Interviewer: The target is a transposase from Betaproteobacteria, possibly just one domain of it: MAGLATIEEFEEDLEALYETHPDVAGLIDALIEELGNDEDYLQTLLDDVPKWHFMYQPAFEFKLFSEARKSNRSIYSLKLYDLDGSKIPFRVFVTYDRAVNEYLVLSVQPRKTCYDTSTADYRDLCDRYDRLNIFAH

The starting binder is a nanobody, numbered sequentially along its chain: QVQLVESGGALVQPGGSLRLSCAASGFPVSRAISRWYRQAPGKEREWVAGMLPSGSYKSYEDSVKGRFTISRDDARNTVYLQMNSLKPEDTAVYYCNVSRYGEYWGQGTQVTVSS

A model of the two together, with the target as the first chain:
């Protein structure tokens, strides 16, 4: 069964977010835990189920980070939703480790800058991915 | 088939308390996001409270924070809204909503806060 784990650097990101946006950090923390406990939903992340599919009420929306894929990095972004239906203004970055059948949560970043590949934050995200050495299965 | 039936709405004086119930059948509420909405006459429906399937995270619309509590009894498959320190502005029809692979709504229960 697919599982979900977090890397130490993500936990550090979350701790920093608790200091600046504690309510948002708490919600993200809870949503990641819900995702990790939902084996059926974890399976659908790999399938990239179309958003028009009525079976999905997305608290989570999973998309390939196409700019990272151009440099051979299989990184995905999660859009997260608050309980009132509004979008959380942060993105969570995830990869999949086929060798242990596990999603790995890499990073949480502000939505408005998280896709900017010219930033130190993007380079750091790529470094976190590269250190896992999980590609090529 | 999924059914949601709200109950517990009543006429109460300002400062009073009520507990609304949302009895679900055909679907375990422990597997769904639970929400309460309300709609006052002539107004759009507004979100009031929500709870994740685990029950570990709850959130509330600003005007009800500290006064309302969402909760759940999994053995009874029932979602609750405890409403304390009620105000005339809380007068509305209250609707239960659960969602996972679709949304389901109850028919609503009337809460009236009036002296």

What does the site look like?

Designer: It is an acidic surface with hydrophobic patches. The target's helices contribute Leu27, Ala30, Leu31, Glu34, Asp40 and Tyr41, and its loops add Asp38, Gln57, Asp82, Leu83 and Asp84. All structures and outcomes here are computational predictions, with no experimental measurements behind them.

Interviewer: How does the nanobody sit there?

Designer: In CDR2, Leu52 and Tyr57 lie against the target's Ala30, Leu83 and nearby leucines, while Pro53 and Ser54 meet its Glu34. The binder's Arg35 and framework Trp47 hydrogen bond to the backbone of that same Leu83. Its Arg31 and Arg100 form salt bridges with the target's Asp40 and Asp38, respectively.

Interviewer: The first trial is L52D+S54I, both in CDR2. What happens?

Designer: Predicted affinity falls sharply, and no reliable binding pose emerges. A charge replaces the leucine resting on the target's Ala30, Leu31, Glu34 and Leu83, and the serine hydroxyl that bonds to Glu34 disappears. Either could hurt. The starting sequence remains the working design, against which each trial is compared.

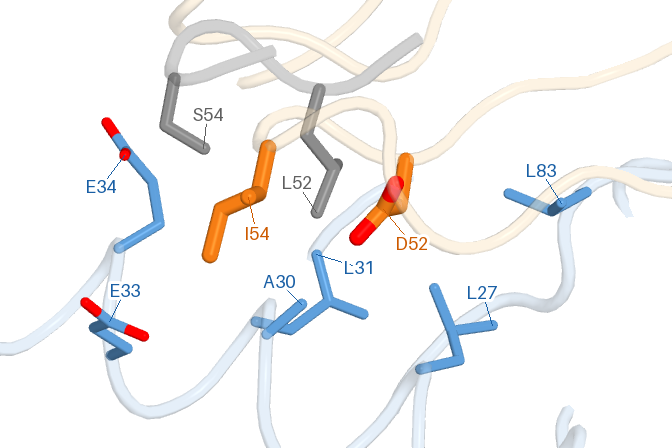
L52D+S54I near target Ala30, Leu31, Glu34 and Leu83, with old side chains gray, new ones orange and target residues blue. In every panel, a dashed line is a polar contact in that particular model; the discussion ignores those that don't recur across predictions.

Interviewer: What about S99Y, in CDR3?

Designer: The modelled interaction is essentially unchanged. Serine only grazes the target's Gln57, whereas tyrosine lies against target residues 56 to 58 and hydrogen bonds to the backbone of Met55. These extra contacts bring no evident benefit, so serine stays.

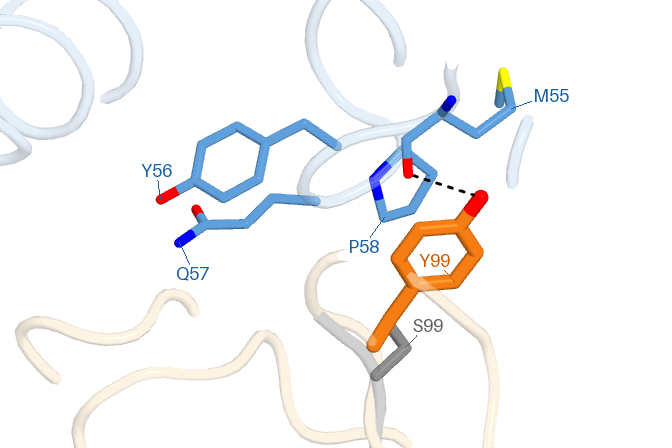
S99Y beside target Met55, Tyr56, Gln57 and Pro58.

Interviewer: And Y57L, back in CDR2?

Designer: The modelled interaction gets weaker. Leucine keeps the target's Leu27 and Leu83 but loses Ala30, and the binder's Leu52 loses touch with target Glu34. New contacts from the binder's Arg35 to target Asp82, and from its Tyr101 to target Tyr41, do not compensate. The broad tyrosine ring probably covers this patch better.

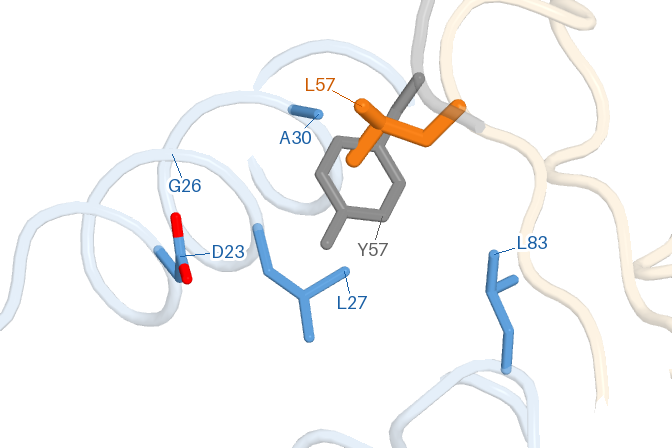
Y57L with target Leu27, Ala30 and Leu83.

Interviewer: How does S59I+E103P fare, pairing CDR2 with CDR3?

Designer: There is a large fall in predicted affinity, with no dependable pose. The binder's Ser59 only brushes target Asp82 and Leu83, and its Glu103 has no steady partner, so lost contacts explain little. Isoleucine might crowd the interface, or proline might distort CDR3.

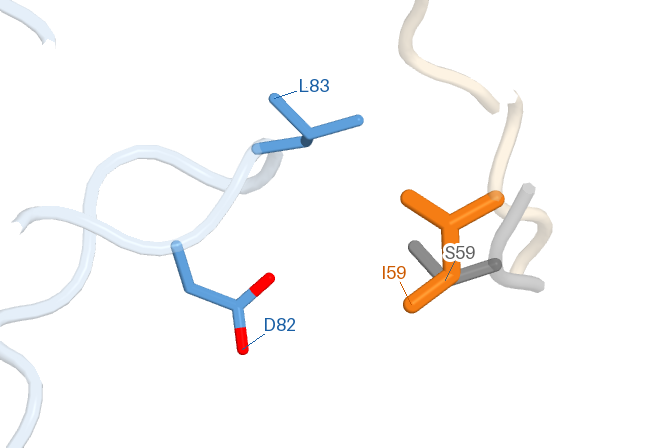
S59I next to target Asp82 and Leu83.

Interviewer: What does L52D do alone?

Designer: The modelled interaction gets much weaker, and the complex cannot be placed with confidence. This substitution is therefore damaging even without Ile54. Aspartate probably suits the spot poorly because it puts a short, negative side chain among the target's leucines and beside its negative Glu34.

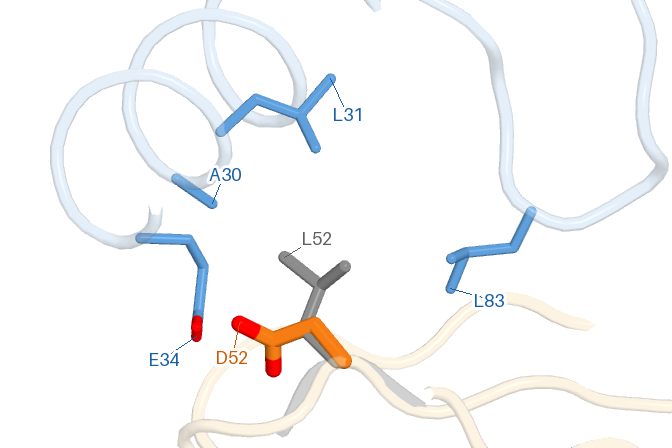
L52D overlaid on the earlier pose, among target Ala30, Leu31, Glu34 and Leu83.

Interviewer: Next is Y57V.

Designer: Predicted affinity falls steeply, leaving no trustworthy pose. Valine is shorter than leucine and presumably cannot span the target's Leu27, Ala30 and Leu83 as tyrosine does. Hydrophobic character alone seems insufficient here.

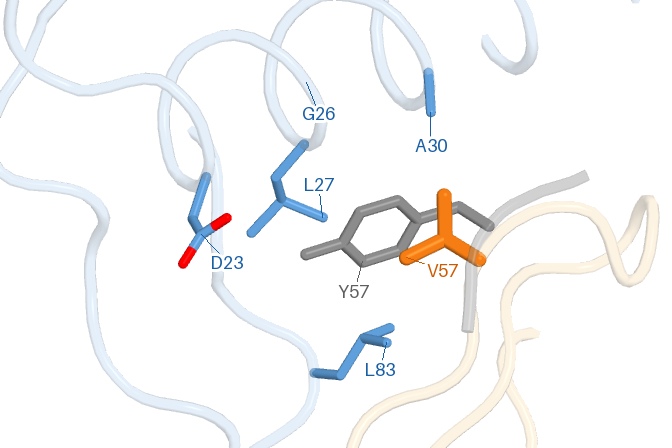
Y57V facing target Leu27, Ala30 and Leu83.

Interviewer: What comes of P53H, in CDR2?

Designer: It makes the modelled interaction weaker. Proline simply rests against the target's Glu34. Histidine keeps that contact, adds a hydrogen bond to it and reaches target Tyr41, while the binder's Ser54 also settles against Glu34. The contacts do not explain the decline.

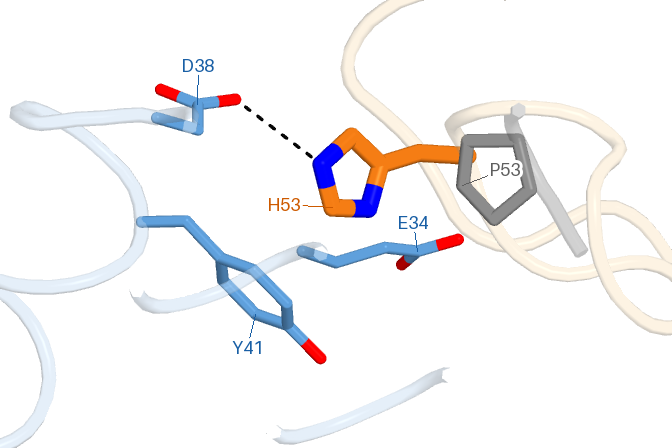
P53H near target Glu34, Asp38 and Tyr41.

Interviewer: And S54T+Y57R together?

Designer: Predicted affinity falls a long way, and no convincing pose is found. Threonine keeps a hydroxyl but adds a branch beside the target's Glu34, while arginine replaces the ring over its Leu27, Ala30 and Leu83. Losing the ring would fit the earlier results, though neither substitution is isolated.

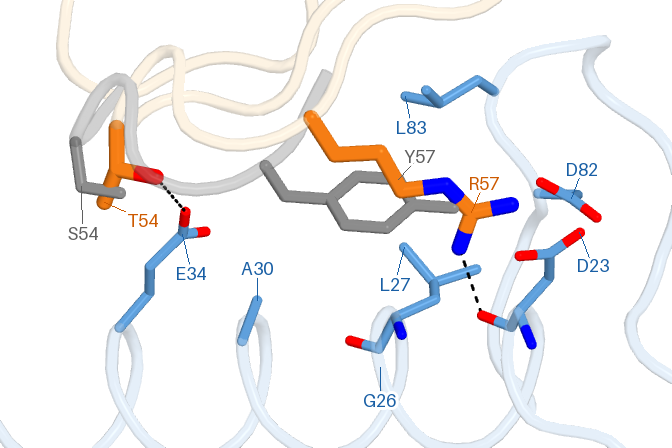
S54T+Y57R with target Leu27, Ala30, Glu34 and Leu83.

Interviewer: What about R35S, in CDR1?

Designer: Predicted affinity holds roughly level. The arginine's hydrogen bond to the backbone of target Leu83 goes, and serine makes only a glancing contact with target Gln57. That bond appears dispensable, but with nothing gained, the working design keeps arginine.

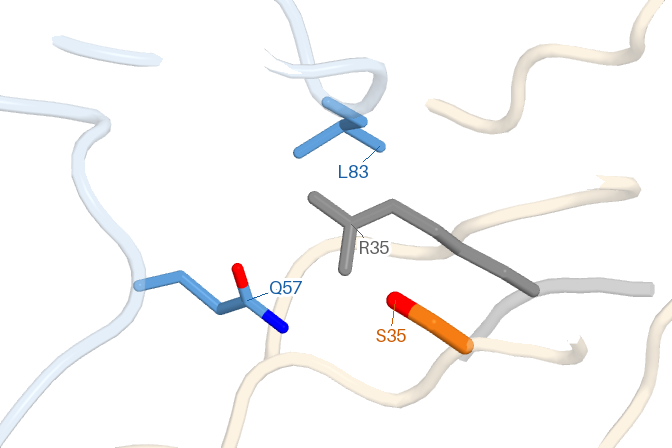
R35S with target Gln57 and Leu83.

Interviewer: Then comes I33D+P53H, across CDR1 and CDR2.

Designer: The modelled interaction stays about the same. Ile33 only skims the target's Ala59 and Leu83; aspartate leans on Leu83 but brings a like charge close to target Glu34. His53 repeats its earlier contacts, and the binder's Arg100 gains one with target Tyr41. Since P53H alone lowers predicted affinity, Asp33 seems to offset it, for reasons the contacts leave unclear. Neither is kept.

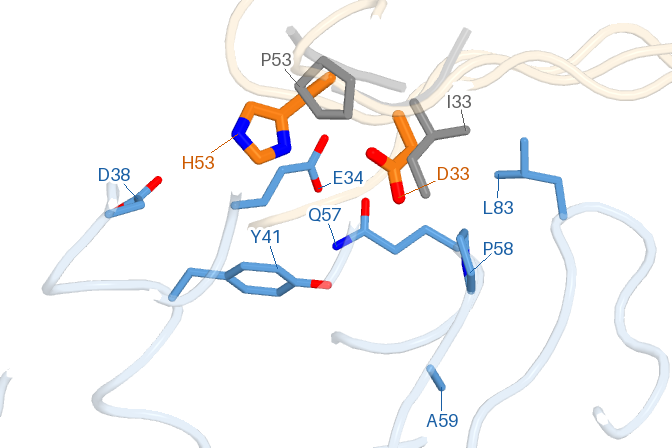
I33D+P53H near target Glu34, Tyr41, Ala59 and Leu83.

Interviewer: How about S54D+E103R, in CDR2 and CDR3?

Designer: The modelled interaction gets far weaker, without a credible pose. Aspartate swaps a hydrogen bond donor for a negative charge next to the target's Glu34, so repulsion is plausible. The binder's Glu103 has no stable contact to lose, but reversing its charge may matter too.

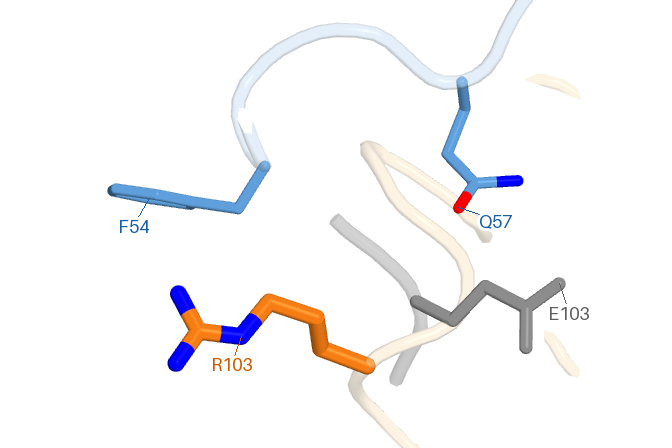
E103R overlaid on the earlier pose, near target Phe54 and Gln57.

Interviewer: What does G50Q do, at the start of CDR2?

Designer: Predicted affinity falls heavily, and the pose becomes uncertain. Glycine just touches the target's Leu83. Having no side chain, it may leave room for that leucine to nestle against the nanobody, room that glutamine would take up.

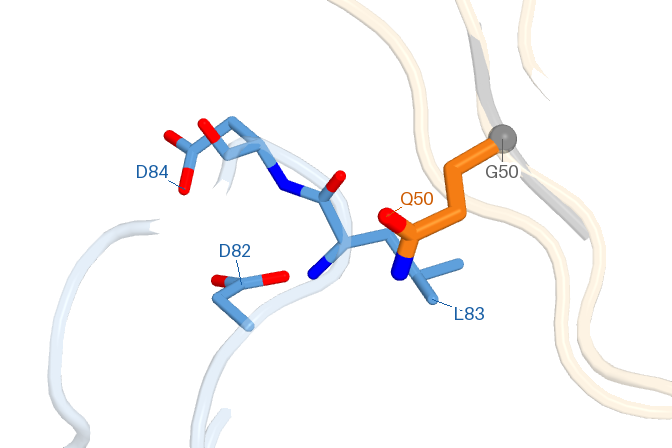
G50Q overlaid on the earlier pose, by target Asp82, Leu83 and Asp84.

Interviewer: And P53I?

Designer: Predicted affinity rises, and this becomes the working design. Where proline only rests on the target's Glu34, isoleucine makes a backbone hydrogen bond to it and lies against target Tyr41. Nearby, the binder's Leu52 trades target Leu31 for Leu27, its Ser54 settles against Glu34, and its Tyr57 gains a hydrogen bond to target Asp82.

Removing proline frees a backbone NH, but histidine does that too and also reaches Tyr41. I infer that isoleucine's branched, nonpolar shape seats the loop better.

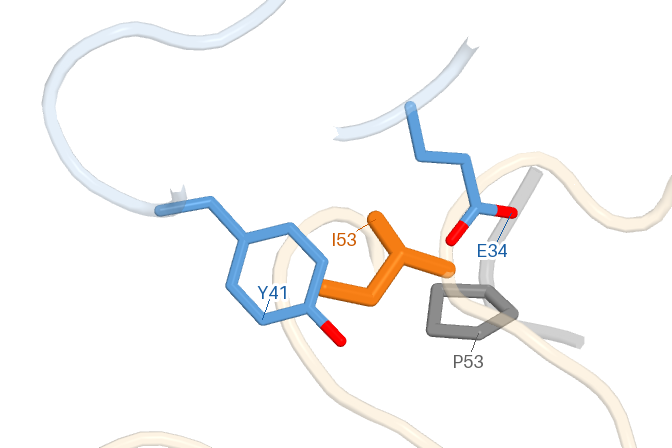
P53I with target Glu34 and Tyr41.

Interviewer: On that background, what does S54L+Y57F give?

Designer: A weaker modelled interaction. Leu54 keeps the backbone bond and packing with the target's Glu34 but lacks serine's side-chain bond. Phe57 retains target Gly26, Leu27 and Leu83 and adds Ala30, yet loses the bond to Asp82. Two hydroxyls go at once, so this trial cannot say which matters.

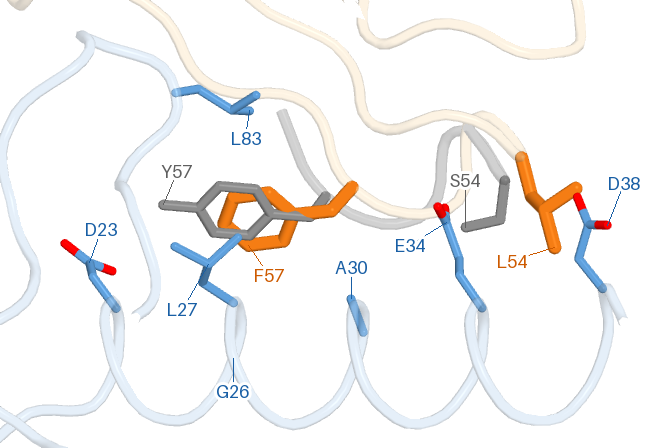
S54L+Y57F near target Gly26, Leu27, Ala30, Glu34 and Leu83.

Interviewer: What about L52A+S54E?

Designer: Predicted affinity falls markedly, and no pose is well supported. Alanine removes most of the side chain touching the target's Leu27, Ala30, Glu34 and Leu83, while glutamate puts another acid beside Glu34. A cavity, repulsion or both could be responsible.

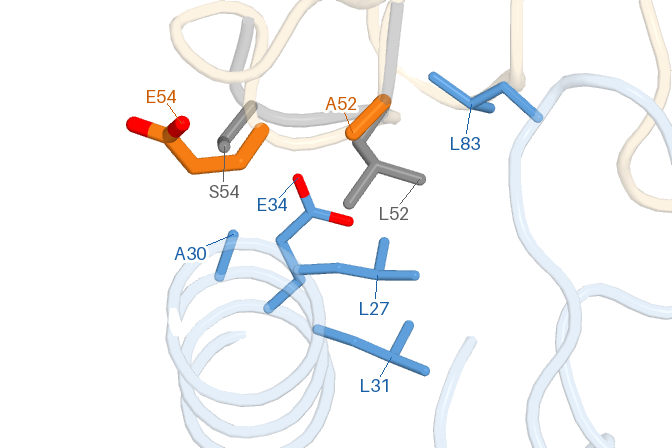
L52A+S54E overlaid on the earlier pose, with target Leu27, Ala30, Glu34 and Leu83.

Interviewer: And L52R+S54A, at the same positions?

Designer: The modelled interaction gets stronger, and both substitutions join Ile53 in the working design. Arginine gives up the target's Ala30 but keeps leucine's contacts with Leu27, Glu34 and Leu83, adding a salt bridge to Glu34 and a hydrogen bond to Tyr41. Ala54 loses serine's side-chain bond to Glu34 while retaining the backbone bond and packing, and Ile53 now rests on that glutamate too.

Arginine's long hydrocarbon stem can stand in for leucine while its positive tip meets the acid. That is a plausible explanation, although the gain belongs to the pair.

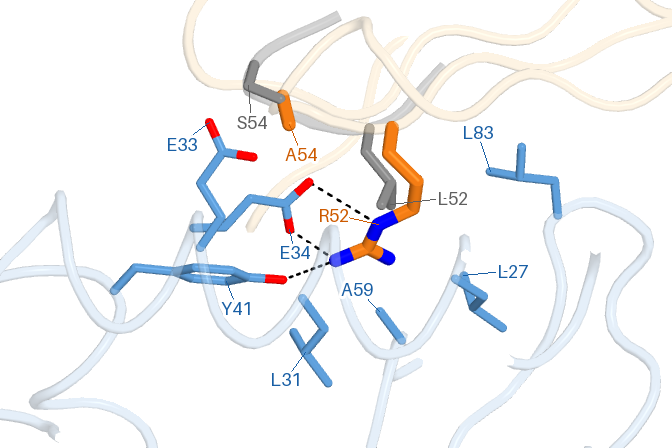
L52R+S54A among target Leu27, Glu34, Tyr41 and Leu83.

Interviewer: What happens with Y57F alone?

Designer: Predicted affinity falls, so tyrosine stays. Phenylalanine again covers the target's Gly26, Leu27 and Leu83 and picks up Ala30, but cannot hydrogen bond to Asp82. Only the hydroxyl is removed, which suggests that its bond is worth more than the extra packing.

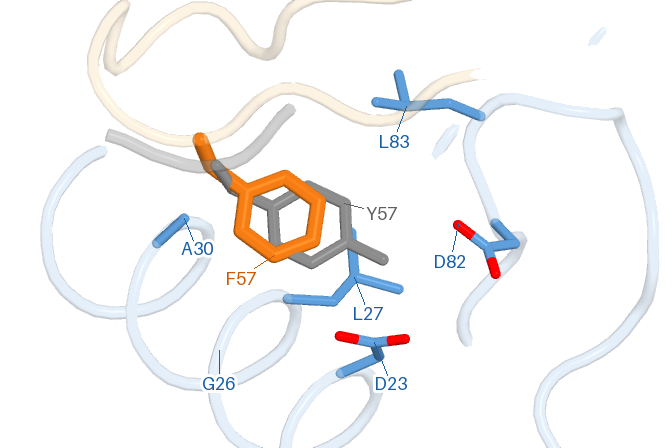
Y57F with target Gly26, Leu27, Ala30, Asp82 and Leu83.

Interviewer: Where does that leave the design?

Designer: The best overall carries L52R+P53I+S54A. Its predicted affinity is higher than the starting nanobody's, and the modelled interface is moderately confident. Its sequence is: QVQLVESGGALVQPGGSLRLSCAASGFPVSRAISRWYRQAPGKEREWVAGMRIAGSYKSYEDSVKGRFTISRDDARNTVYLQMNSLKPEDTAVYYCNVSRYGEYWGQGTQVTVSS

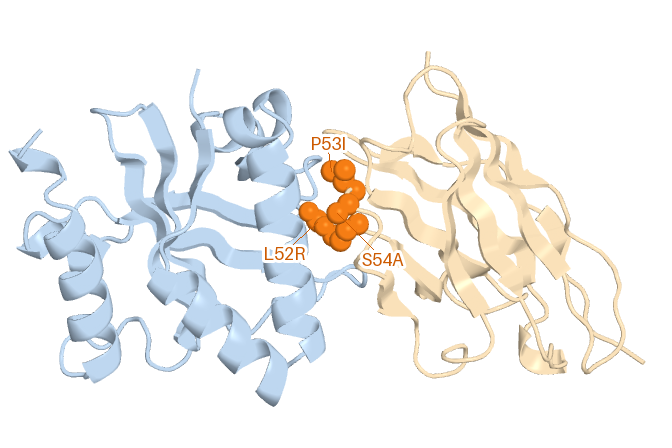
The final complex, with the target pale blue, the binder pale orange and the changed side chains as orange spheres.

Interviewer: What does this target want from a binder?

Designer: The predictions favor a CDR2 that engages the target's Glu34 while covering its Leu27 and Leu83. Binder position 52 suits a long side chain with a hydrocarbon portion, arginine in the best design. Position 53 suits isoleucine against target Tyr41. Position 54 can be as small as alanine, at least alongside Arg52, with its backbone bonding to Glu34. Position 57 favors tyrosine, with both ring and hydroxyl, and position 50 favors glycine over glutamine.

Around that core, the binder's Trp47 holds the target's Leu83 and Asp84, its Arg31 pairs with Asp38 and Asp40, and its Arg100 with Asp38, though no trial tests those three positions. Binder positions 35 and 99 tolerate the substitutions tried.

The predictions argue against aspartate at binder position 52, histidine alone at 53 and smaller side chains at 57. Acids at 54 are also suspect, though they appear only in pairs. Extra contacts alone are a poor guide, since several variants add them with no rise in predicted affinity.